Biochemist: The target is glutathione S-transferase: MKLIGSAASPYVRKVRVVMAEKRLDYQFVFEDVWSDDTTISSANPLGKVPCLIMDGSEAMFDSRVIVEYLDTMSPVGKLIPQQSRERAEVKTWEALADGVMDAGVLWRLEVTWPKRGEGERSQAWVDRQRAKVLAGIAAMSKGLGDKPFCSGIHLSLSDIAVGCALGWITYRFPEIDWRAEHANLAKLYDKLMLRPSFADTQP

The starting nanobody, numbered sequentially along its chain, is: QWQLVESGGGLVQAGGSLRLSCTASGFTFRIRAAGWYRQTAGNEREWVAFINDSGDTEYADSVKGRFTISRDNAKNTVYLQMNSLKPEDTAVYYCAALLRGLPRLSWGQGTPVTVSS

Modelled complex:
Amino acid sequence: MKLIGSAASPYVRKVRVVMAEKRLDYQFVFEDVWSDDTTISSANPLGKVPCLIMDGSEAMFDSRVIVEYLDTMSPVGKLIPQQSRERAEVKTWEALADGVMDAGVLWRLEVTWPKRGEGERSQAWVDRQRAKVLAGIAAMSKGLGDKPFCSGIHLSLSDIAVGCALGWITYRFPEIDWRAEHANLAKLYDKLMLRPSFADTQP
Amino acid sequence: QWQLVESGGGLVQAGGSLRLSCTASGFTFRIRAAGWYRQTAGNEREWVAFINDSGDTEYADSVKGRFTISRDNAKNTVYLQMNSLKPEDTAVYYCAALLRGLPRLSWGQGTPVTVSS
Repeated sequence: MKLIGSAASPYVRKVRVVMAEKRLDYQFVFEDVWSDDTTISSANPLGKVPCLIMDGSEAMFDSRVIVEYLDTMSPVGKLIPQQSRERAEVKTWEALADGVMDAGVLWRLEVTWPKRGEGERSQAWVDRQRAKVLAGIAAMSKGLGDKPFCSGIHLSLSDIAVGCALGWITYRFPEIDWRAEHANLAKLYDKLMLRPSFADTQP
Repeated sequence: QWQLVESGGGLVQAGGSLRLSCTASGFTFRIRAAGWYRQTAGNEREWVAFINDSGDTEYADSVKGRFTISRDNAKNTVYLQMNSLKPEDTAVYYCAALLRGLPRLSWGQGTPVTVSS
């Protein structure tokens, strides 16, 4: 299998962490989707990473589809429960974490995309995205409570998605001091970072 | 330059005990959180134990009730007390830590432990 991605993408990191936790072998292929020379559209018509190329040359995207598939490939470290209510809870945690990452991406692109000219950037849009990031992190903290992991006593995809979101927010928005505001998230994040899967995939 | 230095490994009989130490050298960087890992030849590193700066601990099921992780903040040191050792505990033991002021996980070089039957 080949994983097309970038080291800085939190969505790519989520896939790489799942691969490591499941002990799955893959070739990581770097792609700069912003380059004029990018070939990403031949694998993903939406021009985005991550994209998984399977042994039959079939392409799979996005990160949510990929991680669900990877969890079925090995019994090692089951990350997504089979029971409908528990499964829905874990997928809702993933949606919350991905939503924080999505808002952060929209925020970052609004202020950094070089093809936006002066006067073409909306502070109201930036403020809206910032508010989503902060509300999402607060919801993560409330949902975690005093539990050792997001969905109970064991690591799941919920924790992997939350860890990727928090790590990426730290990387791209260091002015957001979520550790000071949410001590329980800081405890969870430090525990996740001590896993090789997270340590080896830092942006 | 700083590093994590493990010590306390060696040869012990089954049922015996060892205490591993892991010290962050260069007294500038304090340990925020730490873990112990072990590795046998040809296998991936296995997580053993975790401790954070609040003193919360977690253990792998294979060592619960036998191993205890602790810390001494004055010495910038983390310990692994290993009791009731079994031959299957034979491995190279690694310390890993998150240090305050450093963004990445730091690894020690490892200390070998051999448990004879």

Structural biologist: All the structures and their effects on binding are computed predictions, not measurements.

Biochemist: How would you characterise the impact of the binder's Pro103 to Asn on the bound state?

Structural biologist: It is predicted to be greatly stabilised. In CDR3, proline only grazes the target's Met193 and Gln202, whereas asparagine makes a backbone hydrogen bond to Gln202. Elsewhere, binder Asn52 gains a hydrogen bond to target Asp190, while binder Arg32 loses its salt bridge to that aspartate and binder Asp53 brings a like charge near it. The benefit may therefore come from a wider readjustment. This mutant becomes the parent sequence.

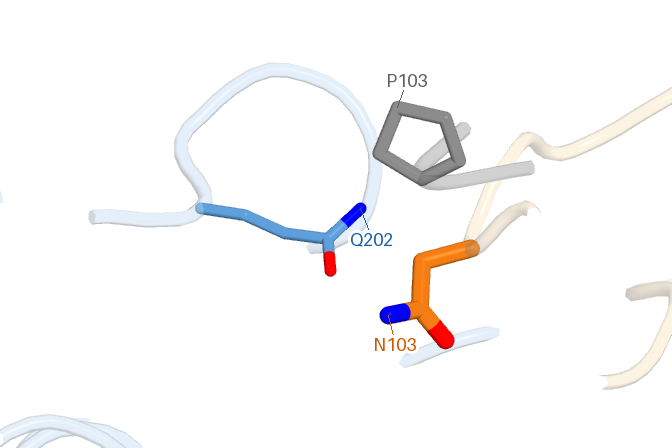
Pro103 to Asn beside target Gln202, with the old binder laid onto the new pose, the old side chain gray, the new one orange and the target blue. Only one of the repeated predictions is pictured each time, with dashes for its possible hydrogen bonds; the text counts only contacts that most of the models share.

Biochemist: Is Leu98 to Ile good or bad news for binding?

Structural biologist: Good news: predicted binding rises. Leucine at this CDR3 position rests against the target's Met193 and Leu194, and isoleucine keeps only Met193. The contacts don't explain the gain, though branching nearer the backbone might steady the loop. Ile98 joins Asn103 in the parent sequence.

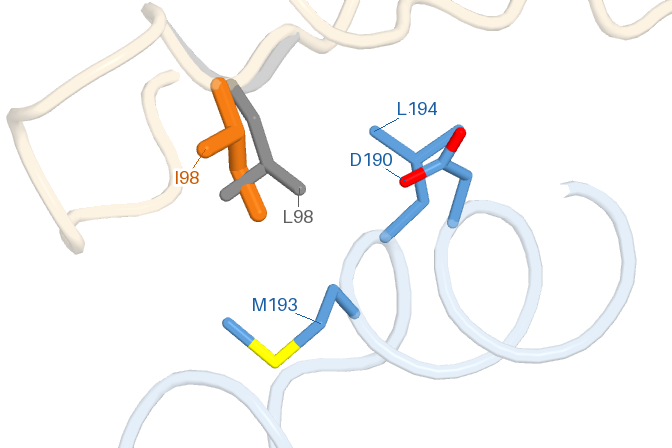
Leu98 to Ile, with target Asp190, Met193 and Leu194.

Biochemist: If the parent sequence acquires Arg32 to Glu, which way would binding move?

Structural biologist: Sharply downward, the prediction says. Arg32 in CDR1 lies against the target's Arg179 and Asp190. Reversing its charge might seem to relieve repulsion from Arg179, but the mutant has no reliably predicted binding arrangement. An acid beside Asp190 may be the greater problem.

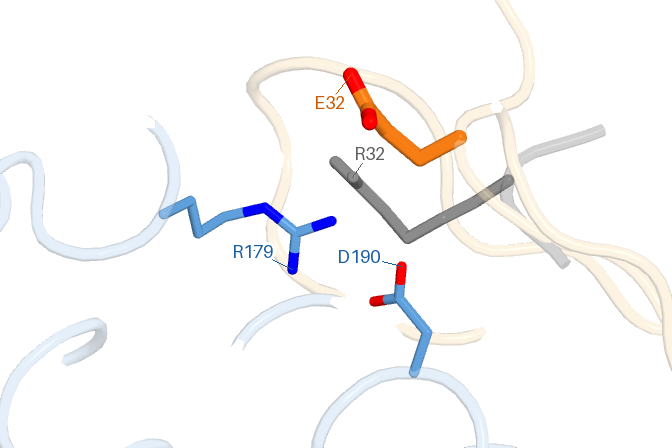
Arg32 to Glu, with target Arg179 and Asp190.

Biochemist: What does changing Asn103 back to Pro do to the bound state?

Structural biologist: It is destabilised in the model. This time proline keeps the backbone hydrogen bond to target Gln202 and also leans on that residue, so the bond alone cannot explain asparagine's advantage. Binder Ile98 loses its contact with target Met193, which suggests that proline's rigid ring alters how the rest of CDR3 sits.

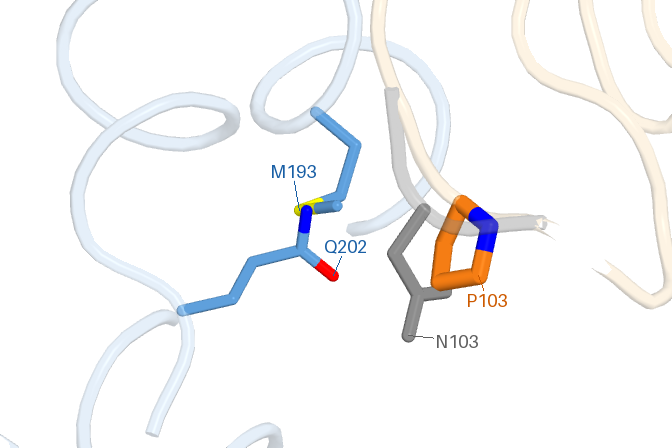
Asn103 to Pro, with target Met193 and Gln202.

Biochemist: Frankly, what's the news for binding with Ile98 to Trp?

Structural biologist: Bad: predicted binding suffers. Isoleucine touches the target's Met193, and tryptophan reaches its Tyr189 and Asp190 as well. Touching more of the target need not mean fitting it better, and the large ring may crowd the site or shield Asp190 from water.

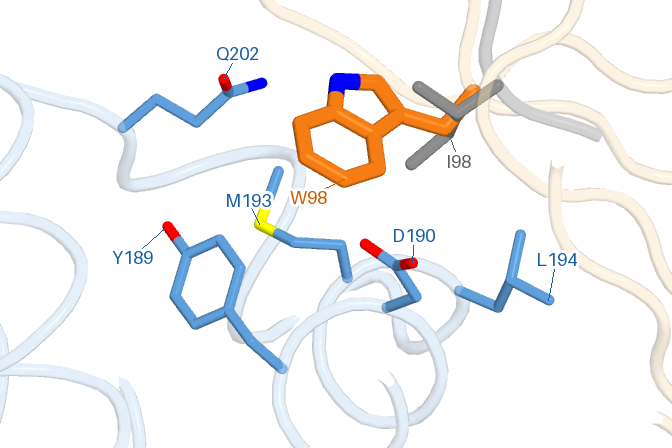
Ile98 to Trp, with target Tyr189, Asp190, Met193, Leu194 and Gln202.

Biochemist: Suppose the parent sequence takes Ala34 to Met. Where would binding go?

Structural biologist: A long way down, by prediction. Both residues at this CDR1 position only brush target Leu194, but the mutant loses the salt bridge between binder Glu58 and target Lys187. Perhaps the longer side chain disturbs the nanobody's own packing, and the effect spreads to CDR2.

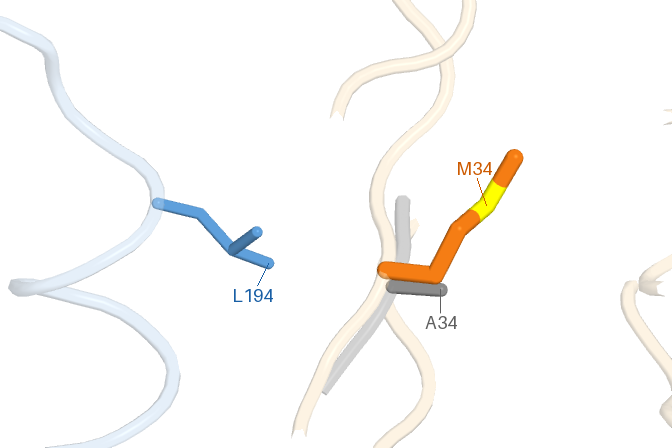
Ala34 to Met, with target Leu194.

Biochemist: How does Asn103 to Gly affect the bound state?

Structural biologist: It is predicted to be destabilised. The backbone hydrogen bond to target Gln202 survives, so the contacts offer no explanation. Glycine may leave the loop too flexible where proline constrains it too much, with asparagine suiting it better than either.

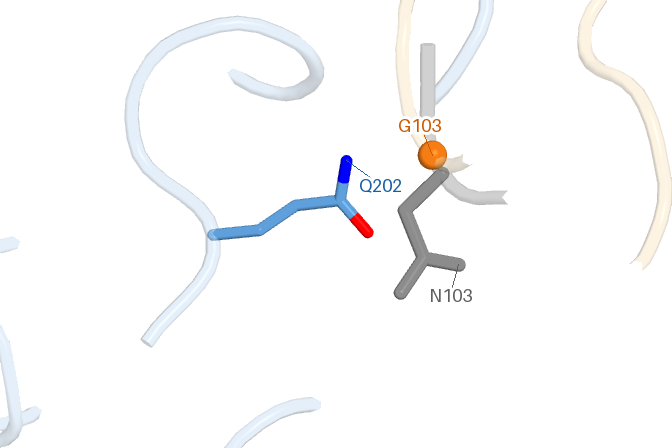
Asn103 to Gly, with target Gln202.

Biochemist: Is Asn52 to Asp welcome or unwelcome news for binding?

Structural biologist: Very unwelcome: predicted binding falls steeply. Asn52 in CDR2 sits against target Asp190 and hydrogen-bonds to it, while the mutant cannot be placed on the target with confidence. Aspartate has nearly the same shape but trades a hydrogen-bond donor for a negative charge, probably turning attraction into repulsion.

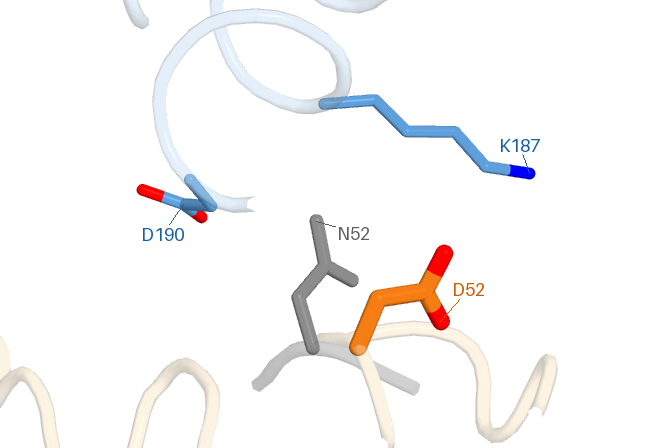
Asn52 to Asp, with target Lys187 and Asp190.

Biochemist: With Thr57 to Asp in the parent sequence, which direction would binding take?

Structural biologist: Probably neither, as the prediction stays about flat. Threonine in CDR2 hardly reaches target Lys187, and aspartate makes a backbone hydrogen bond to it. Such a bond needs no acidic side chain, and no new salt bridge appears. The parent sequence keeps Thr57.

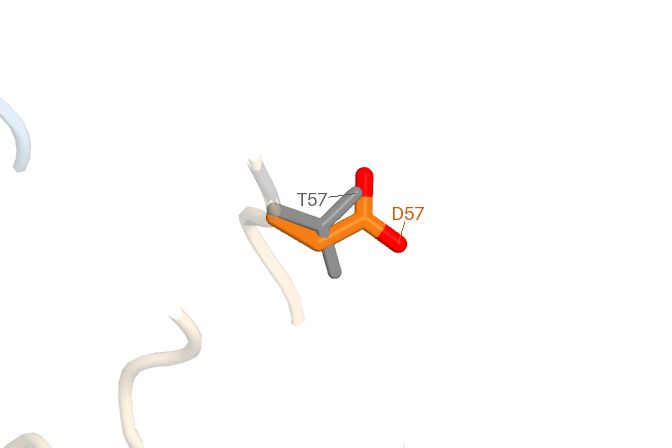
Thr57 to Asp, with no target residue close enough to be drawn.

Biochemist: How would you describe the effect of Phe50 to Asp on the bound state?

Structural biologist: The modelled complex is destabilised. This CDR2 ring spans the target's Lys187, Asp190, Lys191 and Leu194, and aspartate retains only Leu194. The binder shifts: its Tyr37 and Trp47 meet target Pro196, and its Ile98 meets target Asp190. Meanwhile, binder Ala33 leaves target Asp190 and Leu194, and binder Glu44 stops resting on target Arg23. The new contacts apparently cannot replace a broad ring lying across the helix.

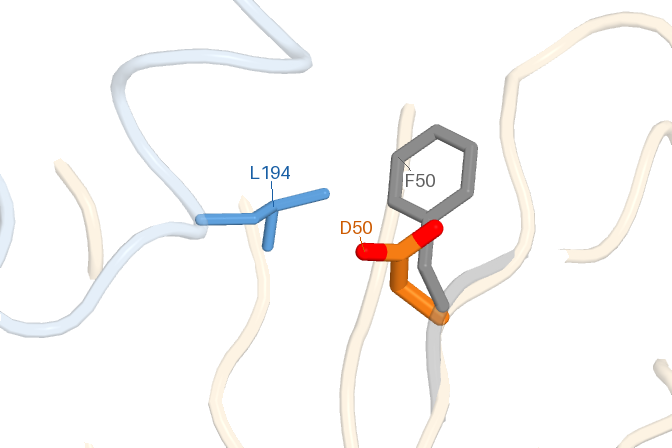
Phe50 to Asp beside target Leu194, with the old binder laid onto the new pose.

Biochemist: What news for binding does Ala33 to Trp bring?

Structural biologist: Bad news: binding is expected to suffer severely. Ala33 in CDR1 tucks against the target's Asp190 and Leu194, and with tryptophan no dependable complex emerges. I infer that a space suited to a methyl group cannot take an indole ring.

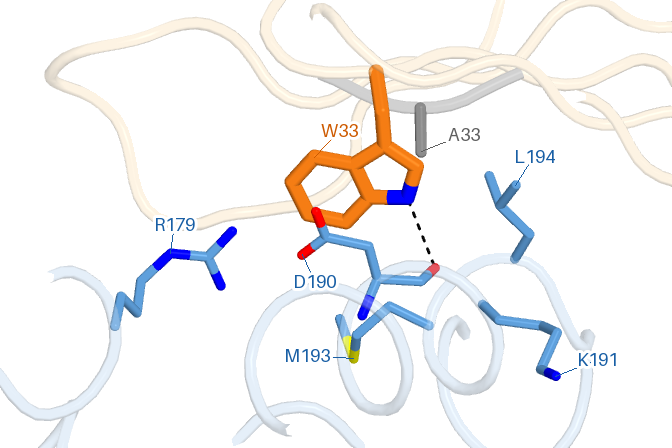
Ala33 to Trp, with target Arg179, Asp190, Lys191, Met193 and Leu194.

Biochemist: If the parent sequence picks up Asn52 to Glu, where would binding head?

Structural biologist: Steeply downward, according to the model. Asparagine's hydrogen bond to target Asp190 gives way to an uncertain placement of the whole binder. Glutamate reaches farther than aspartate yet fares similarly, pointing to their shared charge and lack of a donor as the likely trouble.

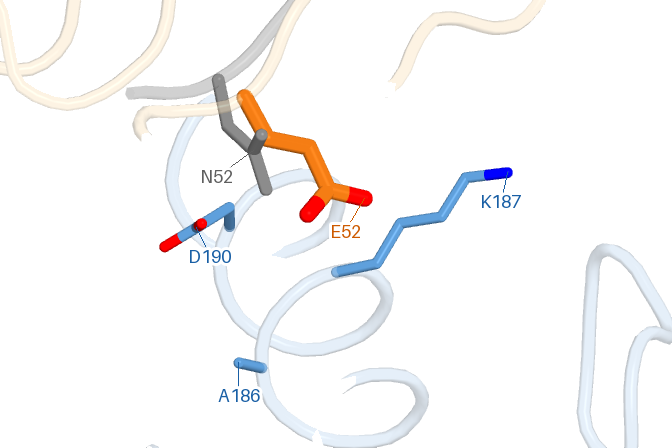
Asn52 to Glu laid onto the parent's pose, with target Ala186, Lys187 and Asp190.

Biochemist: What is the impact of Phe50 to Leu on the bound state?

Structural biologist: It is predicted to be greatly destabilised. Leucine holds target Leu194 but gives up Lys187, Asp190 and Lys191. Binder Ile98 gains contact with target Asp190, but binder Asn52 loses both its hydrogen bond and its packing there, and binder Ala33 parts from Leu194. Since leucine does even worse than aspartate, hydrophobicity alone seems insufficient, and the ring's shape and reach probably matter.

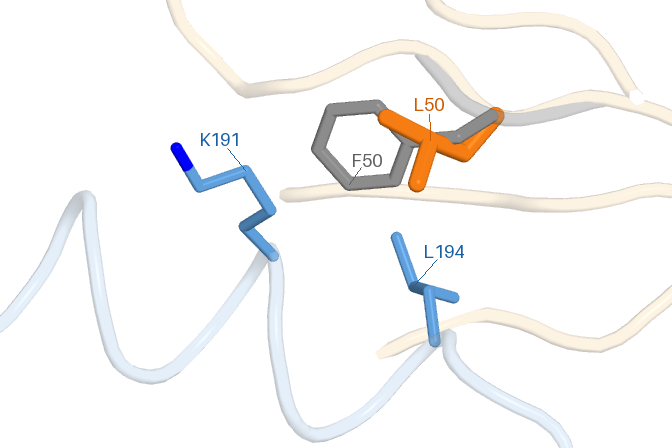
Phe50 to Leu beside target Lys191 and Leu194, with the old binder laid onto the new pose.

Biochemist: Plainly, is Leu105 to Glu good or bad for binding?

Structural biologist: Very bad, going by the prediction. Leu105 in CDR3 nestles among the target's Leu194, Pro196 and Ala199, and the mutant finds no convincing way to sit on the target. Burying a carboxylate on that nonpolar patch would probably cost it its water with no compensating partner.

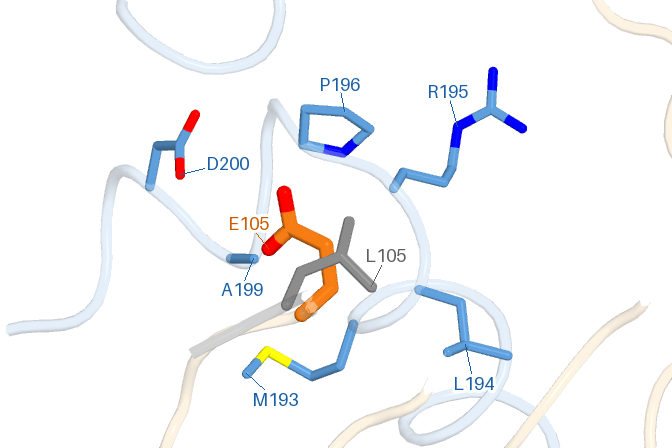
Leu105 to Glu laid onto the parent's pose, with target residues including Leu194, Pro196 and Ala199.

Biochemist: Imagine Asp56 to Ser in the parent sequence. Which way would binding move?

Structural biologist: Upward, the model suggests. Both residues at this CDR2 position lie against target Lys187. Elsewhere, binder Glu44 loses its packing against target Arg23, though their salt bridge remains. These contacts don't account for the gain, but the aspartate has no salt bridge to Lys187, and a neutral serine may be cheaper to bury partly. Ser56 enters the parent sequence.

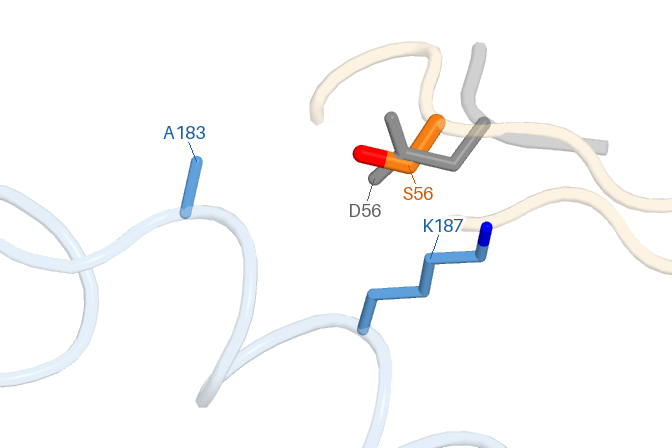
Asp56 to Ser, with target Ala183 and Lys187.

Biochemist: How does the bound state respond to Leu105 to Gln?

Structural biologist: It is strongly destabilised in the prediction. Glutamine still touches the target's Leu194 and Ala199 and adds a hydrogen bond to the Leu194 backbone, but loses Pro196. The binder's Glu44, Ile98 and Trp107 gain contacts with the target's Arg23, Leu194 and Pro196, respectively. However, binder Ala33 leaves Leu194, and binder Asn52 loses its hydrogen bond and packing with target Asp190. Taken with the glutamate mutant, this suggests that even an uncharged polar side chain suits the patch poorly.

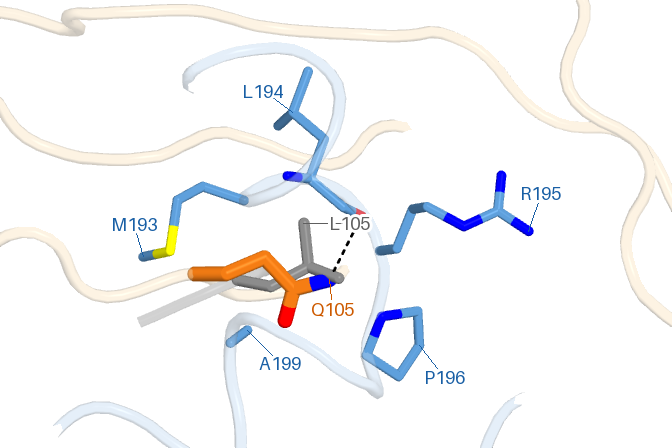
Leu105 to Gln, with target Met193, Leu194, Arg195, Pro196 and Ala199.

Biochemist: Is Arg32 to Asp good or bad news for binding?

Structural biologist: Bad news: predicted binding drops heavily. Arginine rests on the target's Arg179 and Asp190, whereas aspartate, like glutamate, leaves the binder's position unresolved. Both acids may be repelled by Asp190, and both lack arginine's long packing surface.

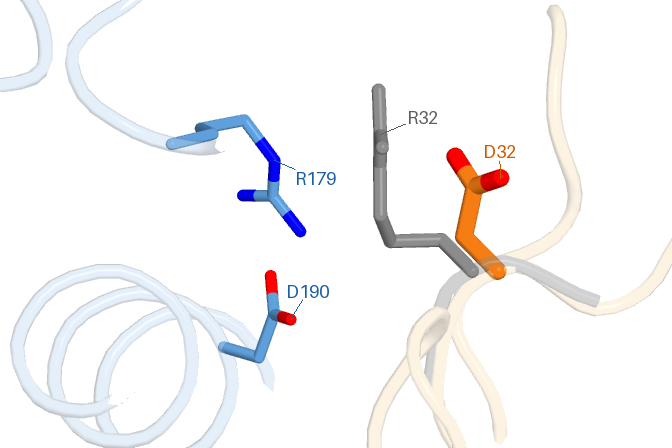
Arg32 to Asp laid onto the parent's pose, with target Arg179 and Asp190.

Biochemist: Which design comes out best overall?

Structural biologist: The one carrying the substitutions Asp56 to Ser, Leu98 to Ile and Pro103 to Asn. It is predicted to bind far better than the starting nanobody, with a confidently modelled interface.

Its sequence is: QWQLVESGGGLVQAGGSLRLSCTASGFTFRIRAAGWYRQTAGNEREWVAFINDSGSTEYADSVKGRFTISRDNAKNTVYLQMNSLKPEDTAVYYCAAILRGLNRLSWGQGTPVTVSS

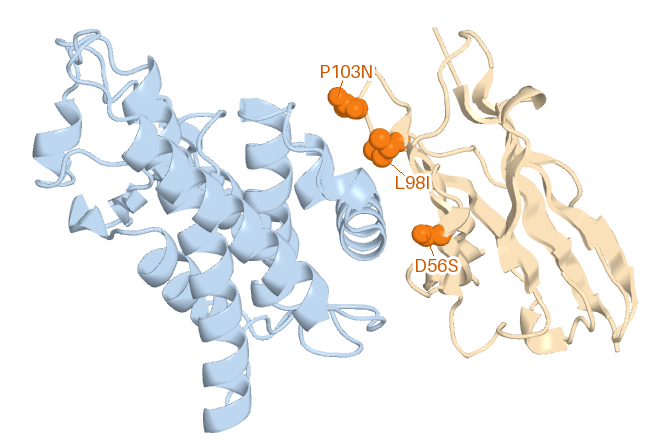
The whole final complex, with the target pale blue, the binder pale orange and the side chains that differ from the start as orange spheres.

Biochemist: So what does this target want from a binder?

Structural biologist: The predictions favor a close fit along the target's helical surface from Lys187 to Leu194. On the binder, that means an aromatic ring at Phe50, a small side chain at Ala33 and a neutral hydrogen-bond donor at Asn52, facing target Asp190. In CDR3, they favor compact, branched Ile98 against target Met193, nonpolar Leu105 on the target's Leu194, Pro196 and Ala199, and Asn103 over proline or glycine beside target Gln202.

Around that core, they prefer binder Arg32 to either acid, and serine to aspartate at binder position 56. The modelled salt bridges join binder Glu44 to target Arg23, binder Asp53 to target Arg179, and binder Glu58 to target Lys187 and Lys191, though no substitution tests them directly.

The changes to avoid in the binder, on these predictions, are acids at positions 32 and 52, extra bulk at 33, 34 and 98, loss of the ring at 50, and polar or charged side chains at 105.